# An antibody Fv against a Flavobacteriaceae antitoxin-like protein

The target was an antitoxin Xre/MbcA/ParS-like toxin-binding domain-containing protein from Flavobacteriaceae, possibly just one domain of it.

Target sequence: MQDLKKELIDLKKYGESVFEDKTNFEKWLKTKSKALGGITPESLLNSARGIQKVMDALGRIEHGILA

Starting antibody Fv: VH: EVQLVESGGGLVKPGGSLKLSCAASGFTFSDYIMSWVRQTPEKRLELVAHISRLSFYSYYPDTVKGRFTISRDNAKNTLYLQMSSLKSEDTAMYYCTRLEVKERTLAYWGQGTTLTVSS VL: DIVMTQSHKFMSTSVGDRVSITCKASQDISSYLAWYQQRPGQSPKLLIYSASSRHTGVPDRFTGSGSGTDFTFTISSVQAEDLAVYYCQQGYDESFTFGGGTKLEIK

The two are predicted to dock like this:
């Protein structure tokens, strides 16, 4: 069984920590991302695999590679 | 005081496997990206892997991608490097490092553990 | 990968001299450049980050400069304990590539 609710809570906490600003993180979720193939991160949040891809993108941002 | 202590190095034949460990103390381990860096006998420094705070993202250079896996256990404050399909060019001193995201540097290094891959 | 080149593998100097070590990046890396010192038998030690900022506890005689592709690390008055290999490292992308190192020898 997918536990998307817990995964989304964890993703939100992580993303807010990475951006250090809830507003900037929420803006990023709604903005098309070249790293994700030109789609918005929020459009991926309806499946475990999509959430994994967004978590991967957040990890890349945490590494400071994509300004 | 930040401390990083590597272990698990040794002598392995080509094609073999070995898992390195790094025990971390003196800081909140789960707050930091962690890395492995190796130093060859020729004294070249080479990043081996990065892992994000929650393990959802890892980076590998092409030289080790598919053969090495970085992992972490935040409950045990331990970083790991699983190495397989080892080659003689993997012979090196392996350092555990803490990545400083804002500075984009490796400010804290362990003392290293040695891997020798030889027939 | 971004290639970091330190053109001199070895440099000889005397105590009290000014010495400069160069590092070139194969592409513009802005100021995401660090310098490390490795004394014999020791792990690398961070000296300079962001091209010119000294890490905590690093003596003033160690300075860094440059941006883009050309970077310089300078020791204004060399001390005997500065015998080491010096490495540059780019932090521009996640590959974190290092230069080949410059060994500073004391005459």
């Amino acid at each position: 069984m997918q536990d998307l609710k817990k995964e989304l809570i964890d993703l939100k906490k992580y993303g807010e920590s990475v951006f250090e600003d809830k507003t900037n993180f929420e803006k990023w979720l709604k903005t098309k991302s070249k790293a994700l193939g030109g789609i918005t991160p929020e459009s991926l949040l309806n499946s475990a695999r999509g959430i994994q891809k967004v978590m991967d993108a957040l990890g890349r941002i945490e590494h400071g590679i994509l300004a | 005081e930040v401390q990083l202590v590597e272990s698990g190095g040794g002598l392995v034949k080509p094609g073999g496997s070995l898992k390195l460990s790094c025990a971390a103390s003196g800081f909140t381990f789960s707050d930091y990206i962690m890395s492995w860096v190796r130093q060859t006998p020729e004294k070249r420094l080479e990043l081996v892997a990065h892992i994000s705070r929650l393990s959802f993202y890892s980076y590998y250079p092409d030289t080790v991608k598919g053969r090495f896996t970085i992992s972490r256990d935040n409950a045990k404050n331990t970083l790991y490097l699983q190495m397989s399909s080892l080659k003689s060019e993997d012979t090196a001193m392996y350092y555990c490092t803490r990545l400083e995201v804002k500075e984009r540097t490796l400010a804290y290094w362990g003392q290293g553990t040695t891997l020798t891959v030889s027939s | 990968d971004i290639v970091m080149t330190q053109s001199h593998k070895f440099m000889s100097t005397s105590v009290g001299d000014r010495v400069s070590i160069t590092c070139k990046a194969s592409q513009d890396i802005s100021s995401y450049l660090a310098w490390y010192q490795q004394r014999p038998g020791q792990s690398p030690k961070l000296l300079i980050y962001s091209a010119s900022s000294r890490h905590t506890g690093v003596p003033d005689r160690f300075t860094g400069s440059g941006s883009g592709t050309d970077f310089t690390f300078t020791i204004s008055s060399v001390q005997a304990e500065d015998l080491a290999v010096y490495y540059c490292q780019q932090g521009y992308d996640e590959s974190f590539t290092f230069g080949g190192g410059t060994k500073l020898e004391i005459k």

The site comprised the helical residues D10, K13, Y14 and S17, a second helical stretch bearing M55, D56, G59, R60, E62 and H63, and the loop residues G64 and I65. Target residues carry no prefix here, while H: and L: mark the binder's heavy and light chains, each numbered sequentially rather than by an antibody scheme. Nothing was tested at the bench, so all structures and effects on binding were computed.

## CDR-H2 and the CDR3 loops

The first variant combined H:Y57H, H:L99I and L:E94I, and was predicted to be very helpful. The starting design had no reliable placement on the target, but this one did. In CDR-H2, H:H57 lay against Y14 and G59 and hydrogen-bonded to D56, while H:I99 in CDR-H3 and L:I94 in CDR-L3 both met H63.

Histidine offers a compact ring that can also hydrogen-bond, and isoleucine offers a nonpolar surface where glutamate carried a charge. Either could have mattered, but no single substitution could be credited. All three were carried forward as the running best.

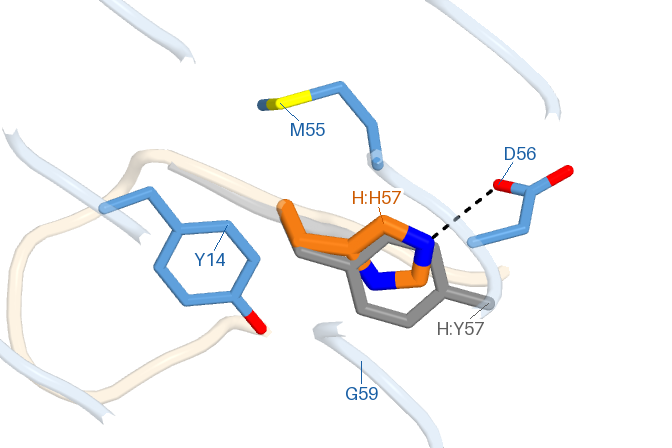
H:Y57H near Y14, M55, D56 and G59, with the old binder laid onto the new pose, the old side chain gray, the new one orange and target residues blue. Throughout, dashed lines are the polar contacts of just the one model drawn; the text counts only contacts that most of the models share.

H:I33Q with H:V101T was predicted to be very harmful. In the running best, H:I33 of CDR-H1 rested against E62 and H63, and H:V101 of CDR-H3 against H63. With both made polar, the binder could no longer be placed with confidence, perhaps because H63 needed a nonpolar neighbor at one or both positions. Neither substitution was kept.

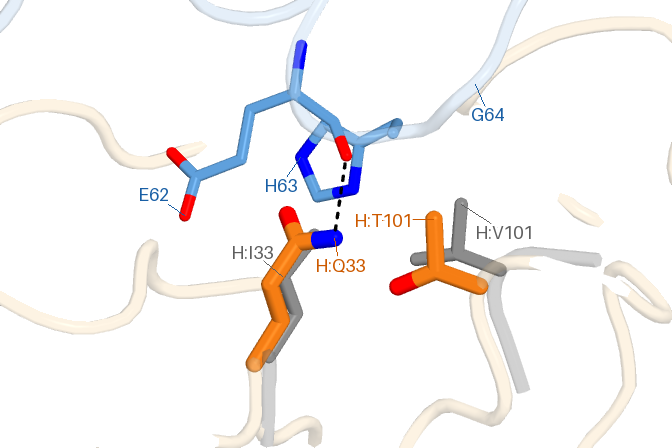
H:I33Q and H:V101T with target residues E62, H63 and G64.

Pairing H:V101T with H:L54E was predicted to be harmless, though no gain. Threonine, which is shaped much like valine, still lay against H63. In CDR-H2, the glutamate hydrogen-bonded to S17, which leucine had only grazed, and H:H50 gained a hydrogen bond to H63. The running best stayed as it was. Since H:V101T was tolerated here, H:I33Q became the likelier cause of the preceding loss.

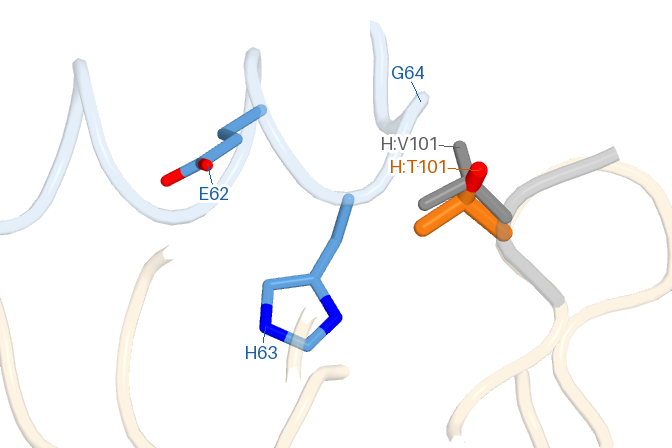
H:V101T beside target residues E62, H63 and G64.

On its own, H:R104T was predicted to be strongly harmful. This CDR-H3 arginine had hydrogen-bonded to the backbone of G64 and leaned on I65. Threonine merely brushed H63, and the contact between H:I99 and H63 also disappeared. The short side chain probably could not reach the target's loop, so arginine stayed.

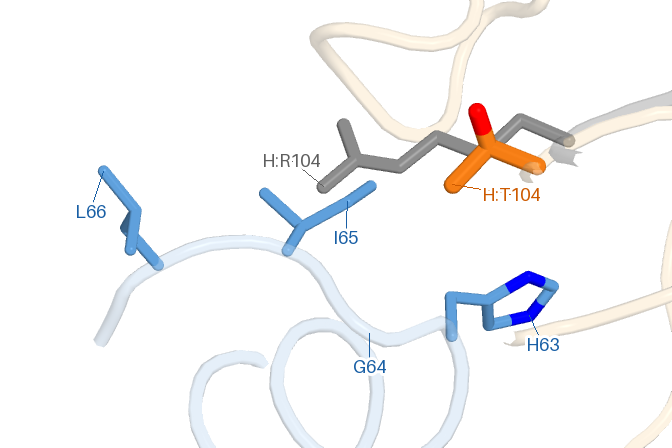
H:R104T with target residues H63, G64, I65 and L66.

Next came H:L54R, H:H57S and L:Y92D, together predicted to be very harmful. No dependable pose remained, and the variant was dropped. H:L54 and L:Y92 had made only glancing contact with S17 and I65, respectively, whereas H:H57 had engaged Y14, G59 and D56. Losing the histidine ring was thus a plausible cause, although the new charges could also have contributed.

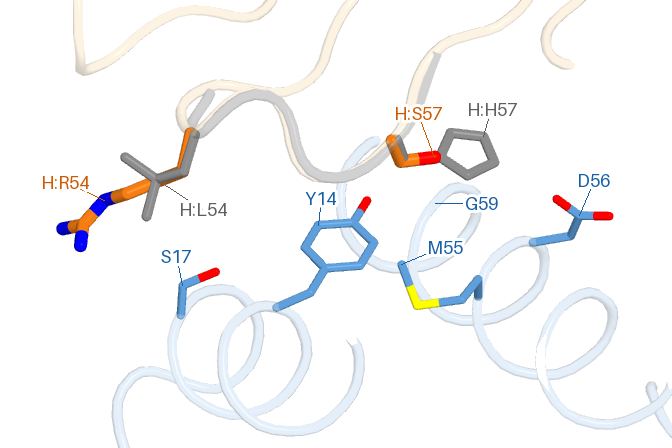
H:H57S and H:L54R near Y14, S17, M55, D56 and G59, with the variant laid onto the earlier design's pose.

## CDR-L3 and the rim of the interface

The single substitution L:F96Y was predicted to be helpful. Phenylalanine at this CDR-L3 position had scarcely reached H63, but tyrosine both pressed against it and hydrogen-bonded to it. The added hydroxyl, a natural partner for a histidine ring nitrogen, was the likely reason for the gain.

Elsewhere, L:I94 came to rest against R60, and H:R53 gained a hydrogen bond to the S17 backbone and a salt bridge with E20. L:F96Y joined the running best.

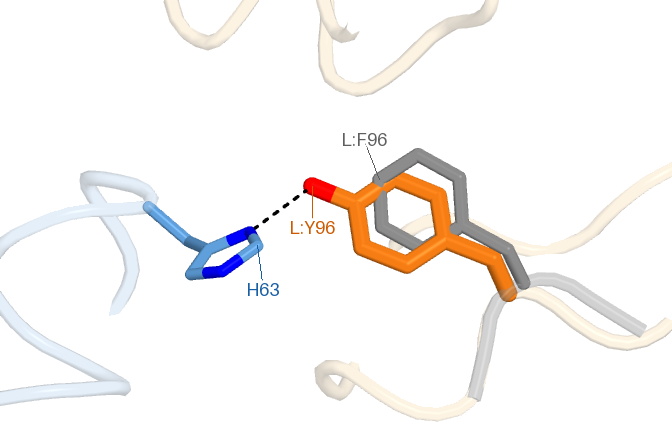
L:F96Y beside target residue H63.

For L:Y92E, also in CDR-L3, the prediction was neutral. Glutamate skimmed I65 just as tyrosine had, which suggested that little depended on this rim position. H:R53 lost its new links to S17 and E20 at no evident cost, so they probably did not explain the benefit of L:F96Y. The substitution was not adopted.

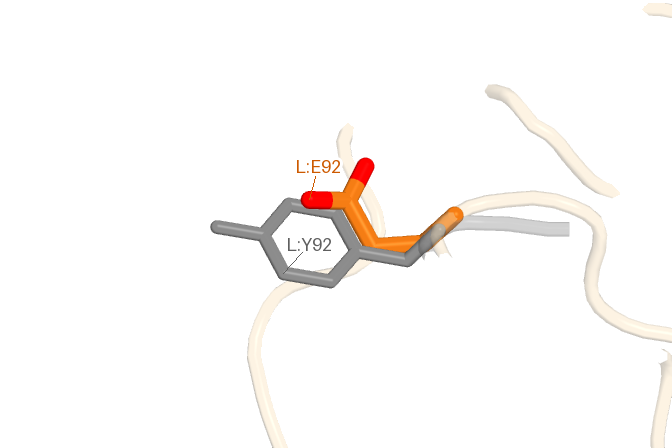
L:Y92E, with no target residue close enough to be drawn.

H:S58T in CDR-H2 and H:E103P in CDR-H3 were together predicted to be helpful. Neither position touched the target consistently, before or after. However, the neighboring H:R104 now also lay against H63 and hydrogen-bonded to its backbone, while H:R53 gave up S17 and E20.

Proline restricts the backbone and may have held CDR-H3 in a shape that suited the arginine, but its effect was not separated from that of H:S58T. Both entered the running best.

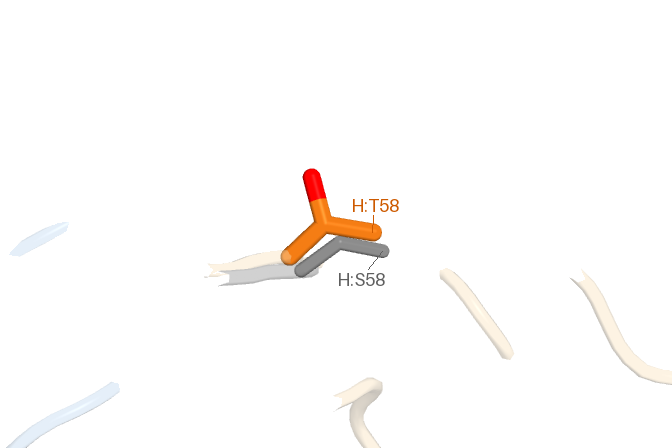
H:S58T, with no target residue near enough to appear.

## Around H63 and along the Y14 helix

A variant carrying H:I99R and L:D93G was predicted to be highly harmful. H:I99 by now only grazed H63, whereas arginine packed against it and formed a hydrogen bond. Light-chain position 93 barely reached I65 in either form. H:R53 regained S17 and E20, but H:R104 lost its hold on H63, and L:Y96 lost its hydrogen bond there.

The new arginine may have displaced better partners of H63, or the glycine may have loosened CDR-L3. Both substitutions were discarded.

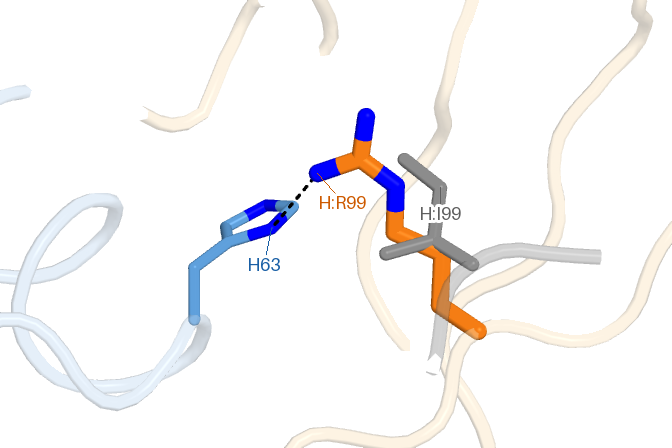
H:I99R next to target residue H63.

H:F56I, in CDR-H2, was predicted to do great harm. Isoleucine contacted D10, K13 and Y14 just as phenylalanine had, and H:L54 even settled against S17, so the contacts did not explain the result. A broad aromatic ring may have covered this helix face better than a smaller, branched side chain could. The running best retained H:F56.

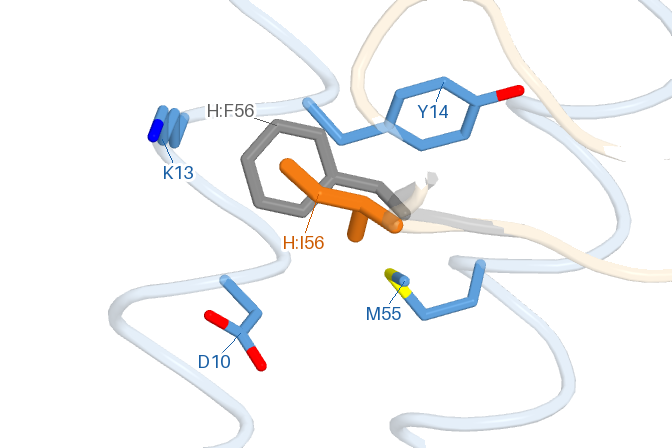
H:F56I with target residues D10, K13, Y14 and M55.

The combination of H:L106F, L:I29V and L:Y92E was predicted to be harmless, leaving matters about where they stood. Neither the CDR-H3 position nor the CDR-L1 position had lasting contact with the target in either form, and L:Y92E again preserved only a faint touch on I65. Such peripheral positions apparently tolerated these changes, but none was carried forward.

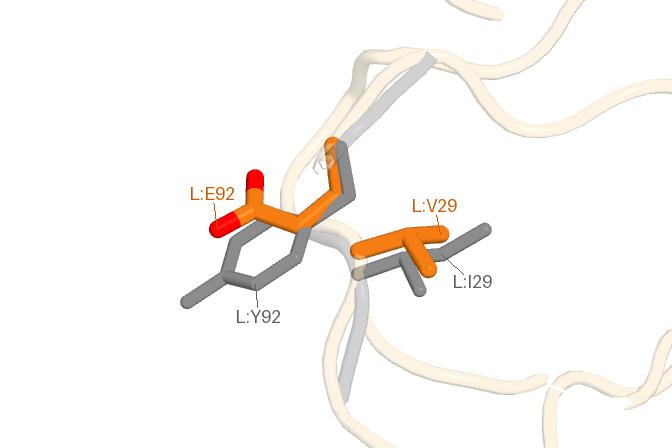
L:Y92E and L:I29V, with no target residue close enough to be shown.

## The helix from M55 to H63 and its adjoining loop

L:I94L was predicted to be harmful. Isoleucine had rested on R60 and H63, and leucine kept both while extending to G59 and I65. Wider contact did not account for a poorer outcome. Because these side chains are isomers, the difference presumably lay in shape, with isoleucine's branch near the backbone fitting better. L:I94 remained.

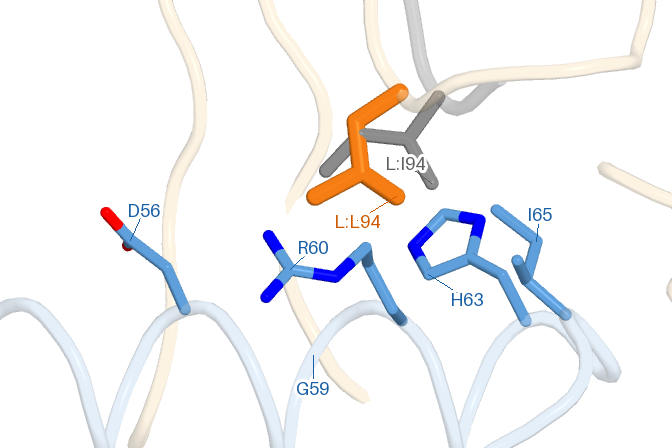
L:I94L among target residues D56, G59, R60, H63 and I65.

With H:R53H, the predicted effect was very harmful. The CDR-H2 arginine had lain along E62 and formed a salt bridge with it. Histidine kept the backbone hydrogen bond and added one from its side chain, but lost both the packing and the salt bridge. Being shorter and mostly uncharged at neutral pH, it was probably a poor partner for the glutamate, and it was not kept.

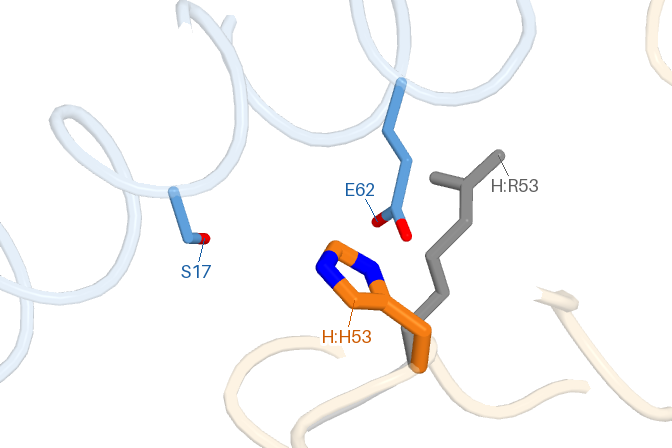
H:R53H with target residues S17 and E62.

H:H57Y, H:T105V and L:Y96F, taken together, were predicted to be strongly harmful. The restored H:Y57 kept histidine's contacts with Y14, G59 and D56 and added M55. Heavy-chain position 105 still had no steady partner, and H:I99 closed in on H63. L:F96 lay against H63 but could not hydrogen-bond to it.

Losing that hydroxyl likely contributed, given the earlier benefit of L:F96Y alone, but the share of the other substitutions was unclear. The running best was unchanged.

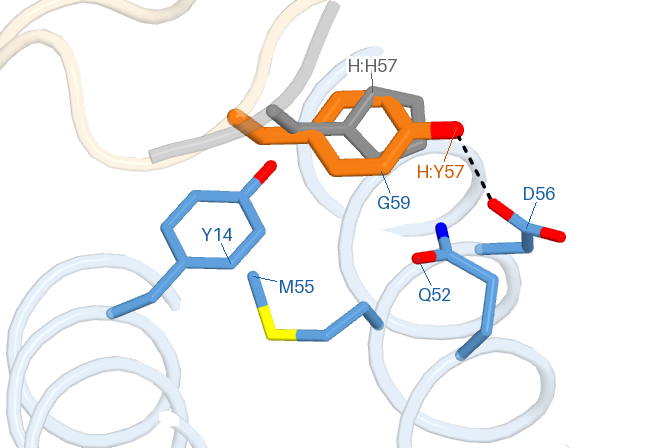
H:H57Y near target residues Y14, Q52, M55, D56 and G59.

H:H57S with H:R104W was predicted to be severely harmful. H:H57 had spanned Y14, D56 and G59, and H:R104 had held H63, G64 and I65; without them, no trustworthy pose emerged. Serine lacks a ring for packing, and tryptophan lacks arginine's charge and flexible reach. Either might have been responsible, and both were rejected.

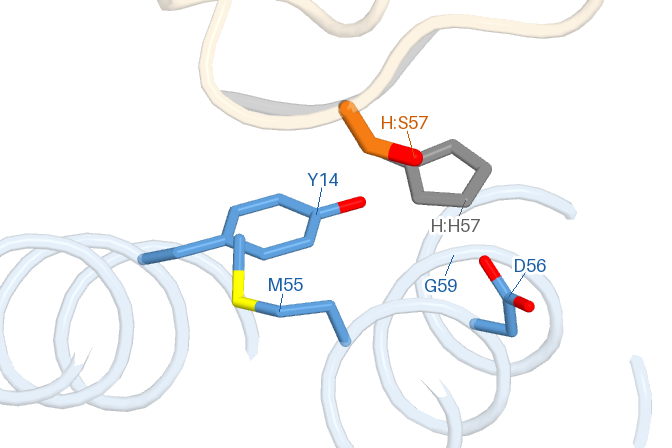
H:H57S near Y14, M55, D56 and G59, with the variant laid onto the earlier design's pose.

## The interface as a whole

The overall best design carried H:Y57H, H:S58T, H:L99I, H:E103P, L:E94I and L:F96Y. It had a confidently modelled interface and was predicted to be far better than the start.

Final design: VH: EVQLVESGGGLVKPGGSLKLSCAASGFTFSDYIMSWVRQTPEKRLELVAHISRLSFHTYYPDTVKGRFTISRDNAKNTLYLQMSSLKSEDTAMYYCTRIEVKPRTLAYWGQGTTLTVSS VL: DIVMTQSHKFMSTSVGDRVSITCKASQDISSYLAWYQQRPGQSPKLLIYSASSRHTGVPDRFTGSGSGTDFTFTISSVQAEDLAVYYCQQGYDISYTFGGGTKLEIK

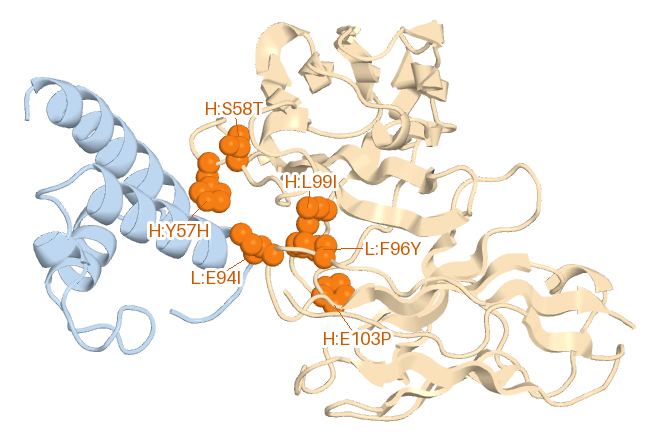
The whole final complex, with the target pale blue, the binder pale orange and side chains that differ from the start as orange spheres.

The predictions favored a binder that surrounded H63, with nonpolar surfaces from H:I33 and L:I94, the ring of H:H50, a small branched residue at H:V101 and a hydrogen-bonding aromatic at L:Y96. They favored long arginines at H:R53, paired with E62, and at H:R104, reaching the backbone of H63 and G64. Around Y14 they favored rings, with H:F56 covering the helix face and H:H57 bridging to D56, although that histidine was never changed in isolation.

They disfavored shortening either arginine, replacing the H:F56 ring with isoleucine, or shifting the branch at L:I94. Less certainly, since these came in combinations, they also disfavored H:I33Q, H:H57S and H:I99R. The rim positions H:L54 and L:Y92 accepted glutamate without evident benefit. Added contacts were no guarantee of a better prediction, and preserving the shape and charge of the central side chains appeared to matter more.